Target, a peptidase M24 domain-containing protein from the Cyanobacteriota/Melainabacteria group: MNKSQKKAVWIAEKVIKGLVVTPGLKEMDVARAIRVKLKQYGTRPAFRTIVASGRRAALPHGFATNKIIRRGELVVIDFGALYNGYCSDITRTVVVGKPTARQKRIYRVVKRAKLRAIRKVKVGVACCEVDRAARGFIAGRGFGEYFIHTTGHGIGRKIHEAPKISKGNKHKLKAGMVITIEPGIYIKGWGGVRLEDMVVVTSRGCEILTRAPGFLK

Starting nanobody (VHH): EVQLVESGGGLVQPGGSLRLSCAASGFTFDWNYFIGWVRRAPGKGEELVAYISLADDFTWYADSVKGRFTISADISKNTAYLQMNSLRVEDTAVYYCARADYYTGPDSGFTYWGQGTLVTVSS

Co-folded model of the target and the binder:
């Protein structure tokens, strides 16, 4: 993996680990804090920062708005660093305050789906098999209709590159490919959860590049 | 130069169907773009009708067209489509194809627009 991309990952990890999300902040305040921290590391956003709180967490591309984040809300935070022409990409979902049982349940389904897909990643595995591992698990838990995008994508000099980790894509993973694994559940009127890691494909499996811990267990 | 060229508009009766196409030139569709359809009815402002994320296949529809319209894209043909079924008189508008990226987003600004194609729904 390119040294610049490793640095882009490291920067994104430092930023997410230091991020503070409290009631009363606007989504734009969180996105601005991310942009400021990225600039302090000599870089800028790889794409427009997603901060989607409460019901807006049901939007997969919920770019930050002037909405005020409230206690008890899920907040999907998705950003990346563009460092020396290389991109990183990370998503974490937090709850502001004490999570409800439903929030915990849905969060755990997405987390397990992500881990199942990551476990499928290795040289010679078709992209659709990786997608099916996440999608099949989410469907088996009764949330299939709410996983409304592909599981992931390649990432390098552009935020979105081949391969697409999608249903029906039979192209096989090759050693050294850098991809995202980012399943999600989005329920209109309620909210959503997405958890995303970057991985490097190896002959024995993959290496997880984004190791910042999740905010819910 | 970046161009988006719409086609497939015309006159159709209520209940009918049309398929709009948006052919891109001067750039290639890639997975970093959103492609959208925006319409402008006489005397009205812009209404975002639908968009597709080329990165992850996510599609979005305005409530006014949900269930009747379908957006799609064929990256290999550098073309996006809007299938419009069960057309109503209120769907009469000029329809524009537009492009956004992950810096601008589809909610806050499409940066490149086509010339538009007129759809007239009348009996």
């Amino acid at each position: 993996m390119n040294k610049s991309q490793k640095k882009a990952v490291w920067i994104a990890e430092k930023v997410i680990k230091g991020l503070v999300v409290t009631p009363g902040l606007k989504e734009m305040d969180v996105a601005r804090a991310i942009r400021v921290k990225l600039k302090q590391y000599g870089t800028r956003p790889a794409f427009r920062t997603i901060v989607a709180s409460g019901r807006r967490a049901a939007l997969p591309h919920g770019f930050a708005t002037n909405k005020i984040i409230r206690r008890g809300e899920l907040v999907v935070i998705d950003f990346g660093a563009l460092y020396n022409g290389y991109c990183s990409d990370i998503t974490r979902t937090v709850v502001v305050g004490k999570p409800t049982a439903r929030q915990k349940r849905i969060y755990r389904v997405v987390k397990r789906a992500k881990l199942r897909a990551i476990r499928k990643v290795k040289v010679g595995v078709a992209c659709c098999e990786v997608d099916r591992a996440a999608r099949g698990f989410i469907a088996g838990r009764g949330f299939g209709e709410y996983f409304i995008h592909t599981t992931g994508h390649g990432i390098g000099r552009k935020i979105h590159e081949a391969p697409k980790i999608s249903k029906g894509n039979k192209h096989k993973l090759k050693a050294g490919m850098v991809i995202t694994i980012e399943p999600g559940i989005y329920i209109k009127g309620w909210g959503g959860v997405r958890l995303e890691d970057m991985v490097v494909v190896t002959s024995r499996g993959c290496e997880i590049l984004t190791r910042a811990p999740g905010f819910l267990k | 130069e970046v161009q988006l060229v719409e086609s497939g508009g015309g006159l159709v009766q209520p209940g009918g169907s049309l398929r709009l196409s948006c052919a891109a030139s001067g750039f290639t569709f890639d997975w970093n773009y959103f492609i959208g359809w925006v319409r402008r009815a006489p005397g009205k402002g812009e209404e975002l009708v639908a968009y597709i994320s080329l990165a992850d296949d996510f599609t979005w529809y305005a409530d006014s067209v949900k269930g009747r319209f379908t957006i799609s894209a064929d990256i290999s043909k550098n073309t996006a489509y809007l299938q419009m079924n069960s057309l109503r008189v209120e769907d009469t508008a000029v329809y524009y194809c537009a492009r956004a990226d992950y810096y601008t987003g589809p909610d806050s600004g499409f940066t490149y627009w086509g010339q538009g194609t007129l759809v007239t729904v009348s009996s």

The site lay in target loops: F47, R48, P60, H61, F63, I148 to T150, K158 to A162, K164 and K188. All three of the binder's CDR loops touched it. Numbering is sequential along each chain and follows no antibody scheme. Every structure and binding outcome here was computed, not measured. Each variant was compared with the template it was made from, the best design up to that point.

The first variant was F58→Y in CDR2, where the binder's phenylalanine rested against target P60, H61 and I148. The replacement was predicted to be advantageous and entered the template. Tyrosine kept the same neighbours, while binder W31 lost a backbone hydrogen bond to target H160. These contacts did not explain the gain.

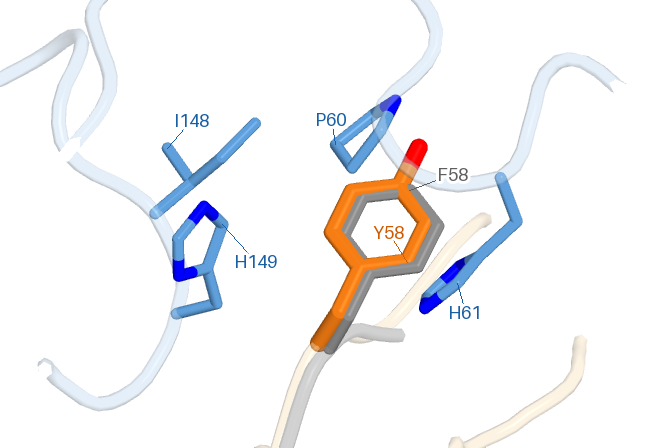
F58→Y beside target P60, H61 and I148, with the old side chain gray, the new one orange and target residues blue. Here and below, any dashes link polar atoms that lie close in one sampled model; the text follows the consensus of the predictions, so the two can differ.

D30→E/G105→Y altered a CDR1 aspartate that formed a salt bridge with target K158 and a CDR3 glycine that grazed target R48 and F63. The modelled interaction became far weaker, with no reliable placement of the binder. A longer acid or a ring in place of glycine could each have disturbed the fit, and this pair did not separate them.

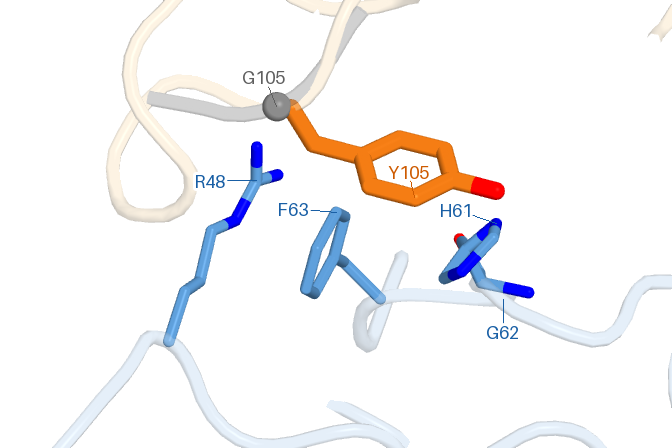
G105→Y laid onto the template's pose, near target R48, H61 and F63.

In CDR2, L54→D replaced a leucine whose backbone hydrogen-bonded to target K164. This variant was expected to be a much weaker binder, and its position on the target was uncertain. Although an acid near a lysine looks complementary, leucine's hydrophobic side chain may have been needed to support the loop.

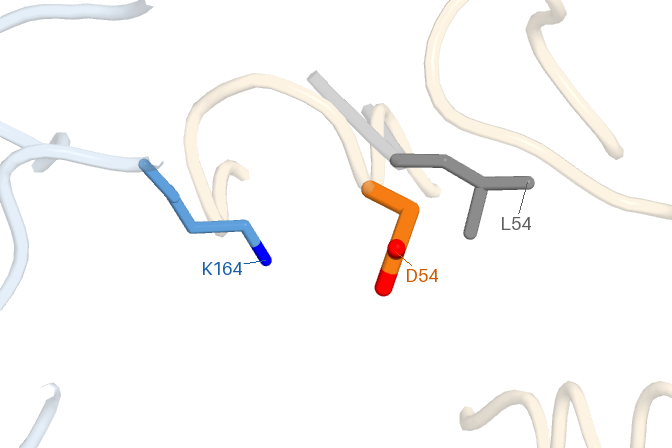
L54→D beside target K164.

F34→T/D57→G changed the CDR1 ring lying against target H61, along with a CDR2 aspartate that touched target T150 and paired with K164. The combination was predicted to be severely damaging, and no dependable complex emerged. Lost aromatic packing, a lost salt bridge and a more flexible backbone were all plausible causes.

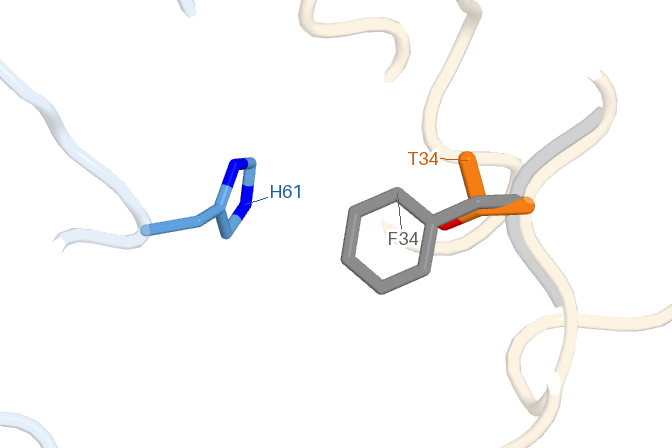
F34→T overlaid on the template's pose, next to target H61.

N32→L replaced a CDR1 asparagine that lay against target H160 and hydrogen-bonded to both its backbone and its side chain. The modelled interaction weakened sharply, leaving no trustworthy pose. Leucine is similar in size, but its side chain cannot form hydrogen bonds, so the polar amide probably mattered.

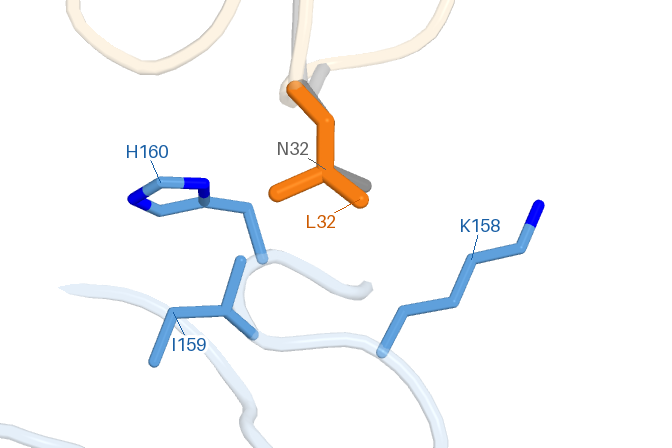
N32→L laid onto the template's pose, beside target K158, I159 and H160.

F34→L changed only the binder ring that contacted target H61. A far weaker binder was expected, and it could not be placed with confidence. Since leucine is also hydrophobic, the size or flat face of phenylalanine seemed to be what suited this spot.

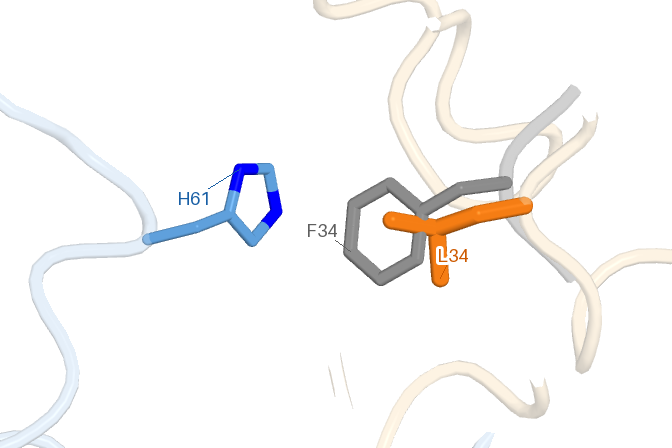
F34→L next to target H61.

D56→F replaced a CDR2 aspartate that hydrogen-bonded to target H61, touched H149 and made a backbone-to-backbone hydrogen bond with T150. It was predicted to be damaging. Phenylalanine kept the backbone bond and lay against target H61, H149 and E182, but could not hydrogen-bond to H61. Binder Y102 also lost its hold on H61, and binder N32 its bond to the target H160 side chain. New contacts, including hydrogen bonds from binder W31 and Y51, apparently did not make up for this disruption around the histidines.

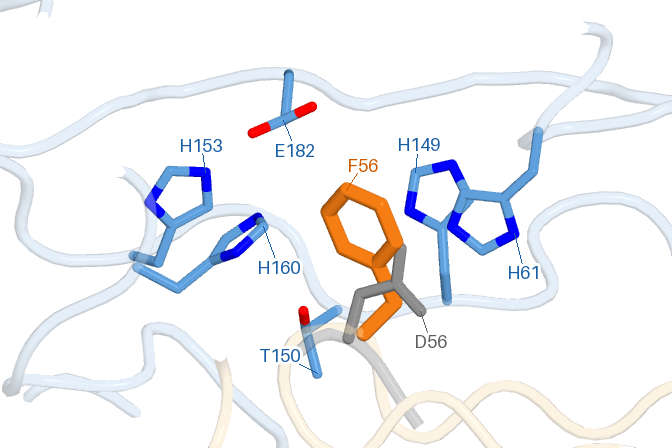
D56→F among target H61, H149, T150, H160 and E182.

W31→L/D107→R changed a CDR1 tryptophan spread across target H160 to K164 and a CDR3 aspartate salt-bridged to target R48. The modelled interaction got weaker. Leucine still reached H160, E161 and K164, and binder S53 picked up target H61, but the new arginine found no lasting partner. Reversing the charge beside R48 was a likely cost, though it was not tested alone.

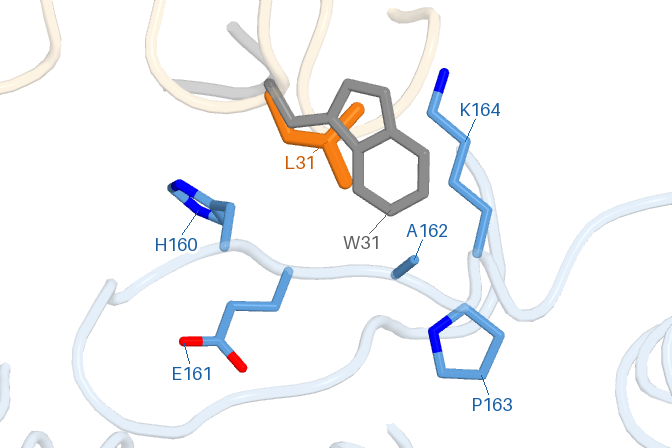
W31→L along target H160 to K164.

P106→F exchanged the CDR3 proline that sat against target F63. The variant was expected to be a stronger binder and became the template. Phenylalanine kept the F63 contact, and binder Y51 gained a hydrogen bond to target H61. A broader aromatic surface may have matched F63 better, or removing proline may have let the loop settle differently.

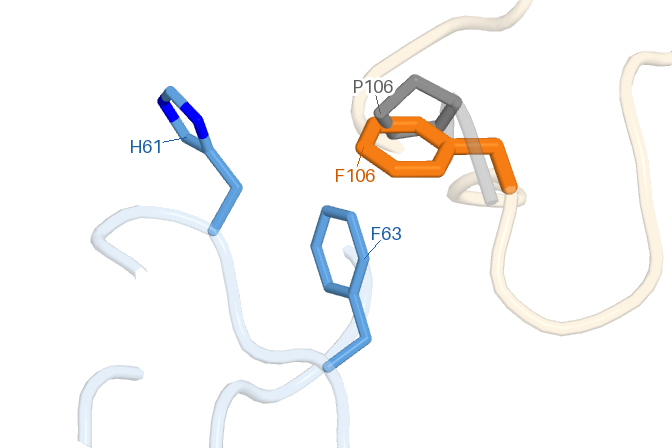
P106→F near target H61 and F63.

In W31→L/Y103→S, the outgoing tryptophan touched target H160, E161, A162 and K164, and the CDR3 tyrosine touched target A46. Together the replacements were predicted to be advantageous, and both were carried forward. Leucine covered just H160 and E161, while serine only brushed target F47 and R48. Smaller side chains may have eased the fit, but the contacts neither explained the gain nor assigned it to one replacement.

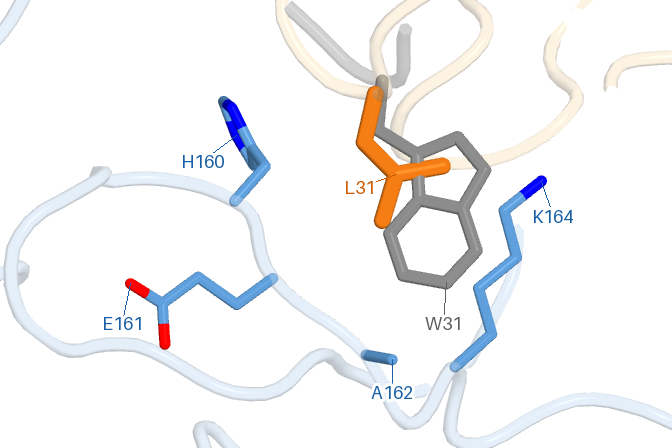
W31→L beside target H160, E161, A162 and K164.

D56→T replaced the aspartate that hydrogen-bonded to target H61, leaned on H149 and paired with the T150 backbone. The modelled interaction became much weaker. Threonine retained only the backbone bond, the binder shifted, and its F106 came away from target F63. A short, branched, neutral side chain apparently could not stand in for the carboxylate at H61.

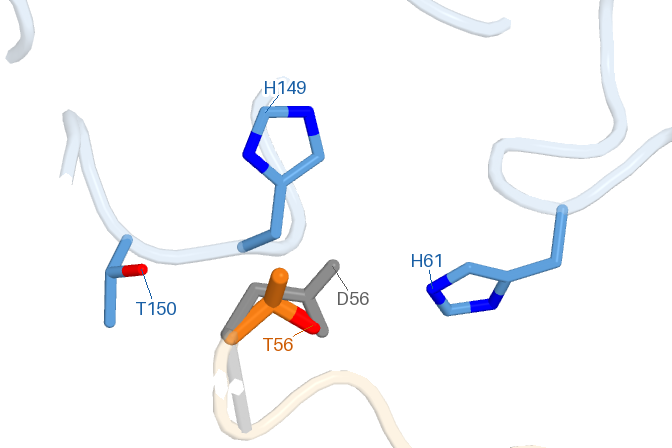
D56→T near target H61, H149 and T150.

Y102→F removed the hydroxyl from a CDR3 tyrosine that hydrogen-bonded to target H61, lay against H61 and H160, and shared a backbone hydrogen bond with R48. It was predicted to be tolerated, with essentially no change, and the template kept tyrosine. The ring and backbone contacts survived, while the bond to H61 disappeared, as did the contact between binder F106 and target F63. The ring and backbone thus seemed to do most of this position's work.

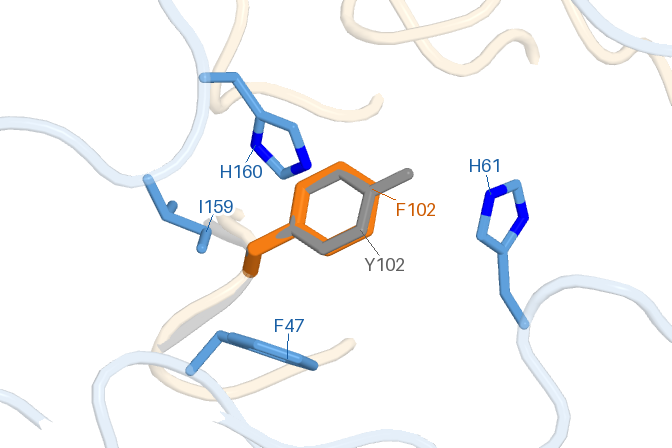
Y102→F among target F47, H61, I159 and H160.

G105→Y was then tried alone, at the glycine that lightly touched target R48 and F63. The replacement was predicted to be highly damaging and gave no convincing bound arrangement. There may have been no room for a ring, or the loop may have needed backbone angles that favor glycine. This replacement could therefore have sufficed to spoil the earlier pairing with D30→E.

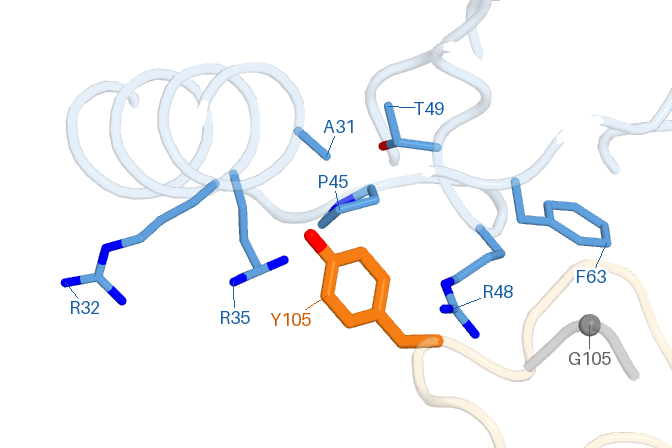
G105→Y overlaid on the template's pose, with target residues including P45, R48, T49 and F63.

D56→T/Y58→F combined a change at the aspartate contacting target H61, H149 and T150 with a reversal at the tyrosine lying on P60, H61 and I148. A weaker binder was expected. Phenylalanine kept those ring contacts, and threonine again held only the T150 backbone. The missing bond to H61 was the likely cost, although the contacts did not show clearly why the drop was smaller than with D56→T alone.

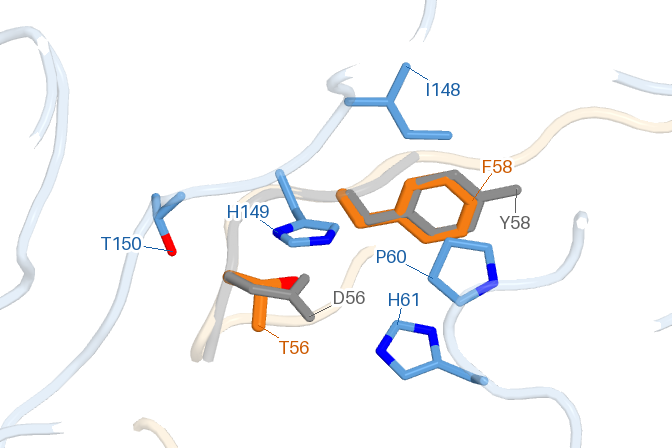
D56→T/Y58→F beside target P60, H61 and I148 to T150.

F34→Y/G109→S added a hydroxyl to the ring now touching target H61 and F63, and a side chain to a CDR3 glycine with no persistent target contact. The modelled interaction weakened greatly, and the pose was unresolved. Crowding around binder position 34 would fit the other variants there, but an effect of serine on CDR3 could not be excluded.

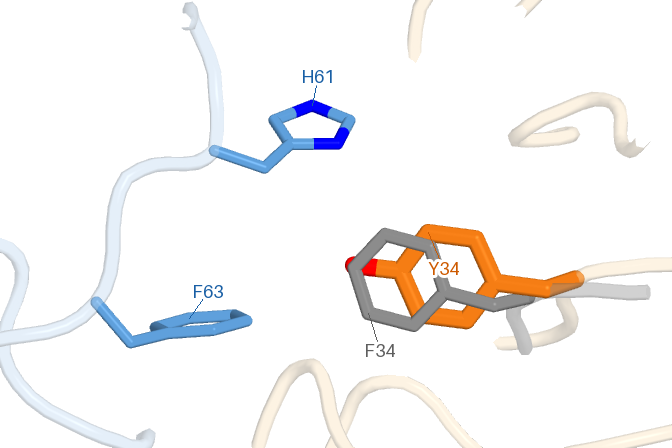
F34→Y next to target H61 and F63.

L54→P put proline where the binder's backbone hydrogen-bonded to target K164. This was expected to give a far weaker binder, and no reliable geometry was found. Proline restricts the backbone and lacks an amide hydrogen. Taken with L54→D, the result suggested that leucine helped hold CDR2 in shape.

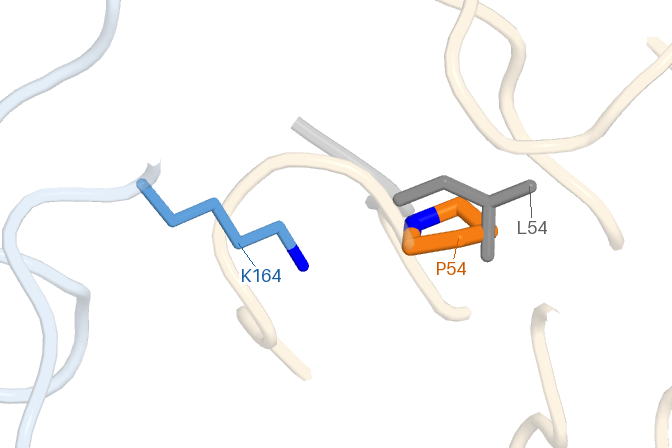
L54→P laid onto the template's pose, near target K164.

A55→D replaced a small CDR2 residue nestled against target H160. It was predicted to be severely damaging. Aspartate kept that contact and even added a hydrogen bond to H160, while binder F106 lost target F63. That loss had been tolerated with Y102→F, so the likelier cost was burying another charge next to binder D56 and D57.

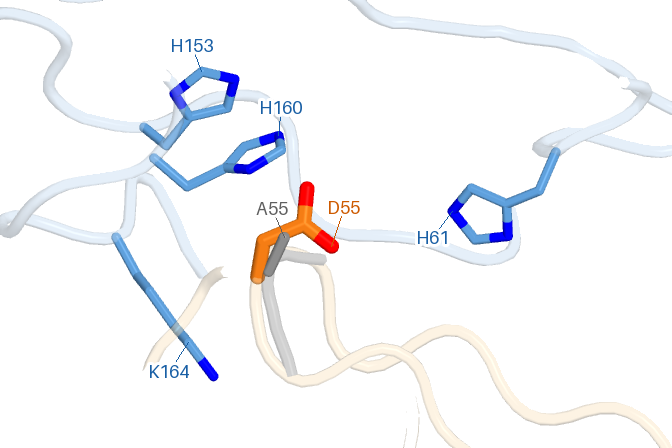
A55→D among target H61, H153, H160 and K164.

L31→W restored tryptophan where leucine touched target H160 and E161. The modelled interaction became far weaker, with no credible placement. Leucine was therefore favored in this template. Because tryptophan had been accommodated in earlier designs carrying Y103, the preference probably depended on the rest of the binder.

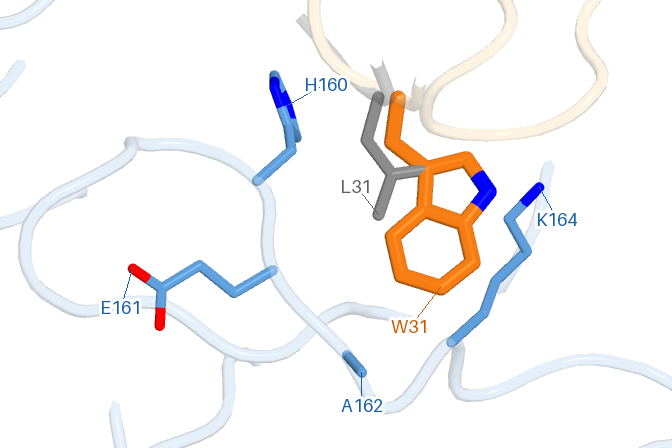
L31→W beside target H160, E161, A162 and K164.

The best design overall carried W31→L/F58→Y/Y103→S/P106→F. It was expected to be a far stronger binder than the starting nanobody, and its interface was predicted with confidence.

Final sequence: EVQLVESGGGLVQPGGSLRLSCAASGFTFDLNYFIGWVRRAPGKGEELVAYISLADDYTWYADSVKGRFTISADISKNTAYLQMNSLRVEDTAVYYCARADYSTGFDSGFTYWGQGTLVTVSS

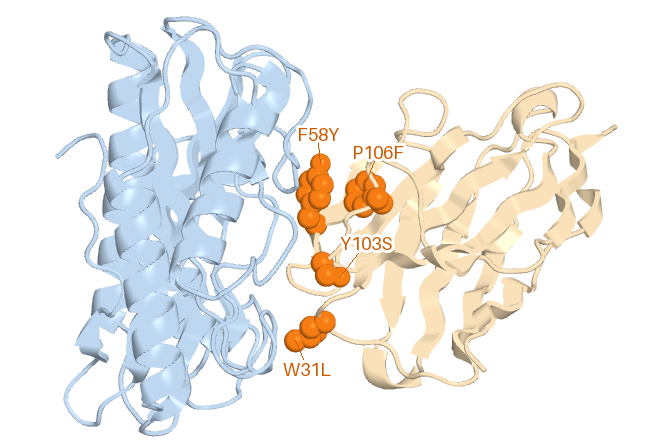
The whole final complex, with the target pale blue, the binder pale orange and the side chains that differ from the start as orange spheres.

Taken together, the predictions favored a binder that surrounded target H61 and H160 with well-placed polar groups and aromatic rings. On the binder, this meant an amide at N32 for H160, a carboxylate at D56 for H61, phenylalanine at 34 against H61 and F63, and a ring at 102 touching both histidines, with its hydroxyl optional. Tyrosine was preferred at 58, against target P60, H61 and I148, and phenylalanine at 106, against target F63. Leucine at 31 was favored in the company of serine at 103. Binder D30, D57, D63 and D107 formed salt bridges with target K158, K164, K188 and R48 respectively, although none was tested alone.

The predictions disfavored leucine at binder positions 32 and 34, phenylalanine or threonine at 56, aspartate or proline in place of L54, and tyrosine in place of G105. They also favored keeping A55 small and neutral, even though an acid there offered an extra hydrogen bond.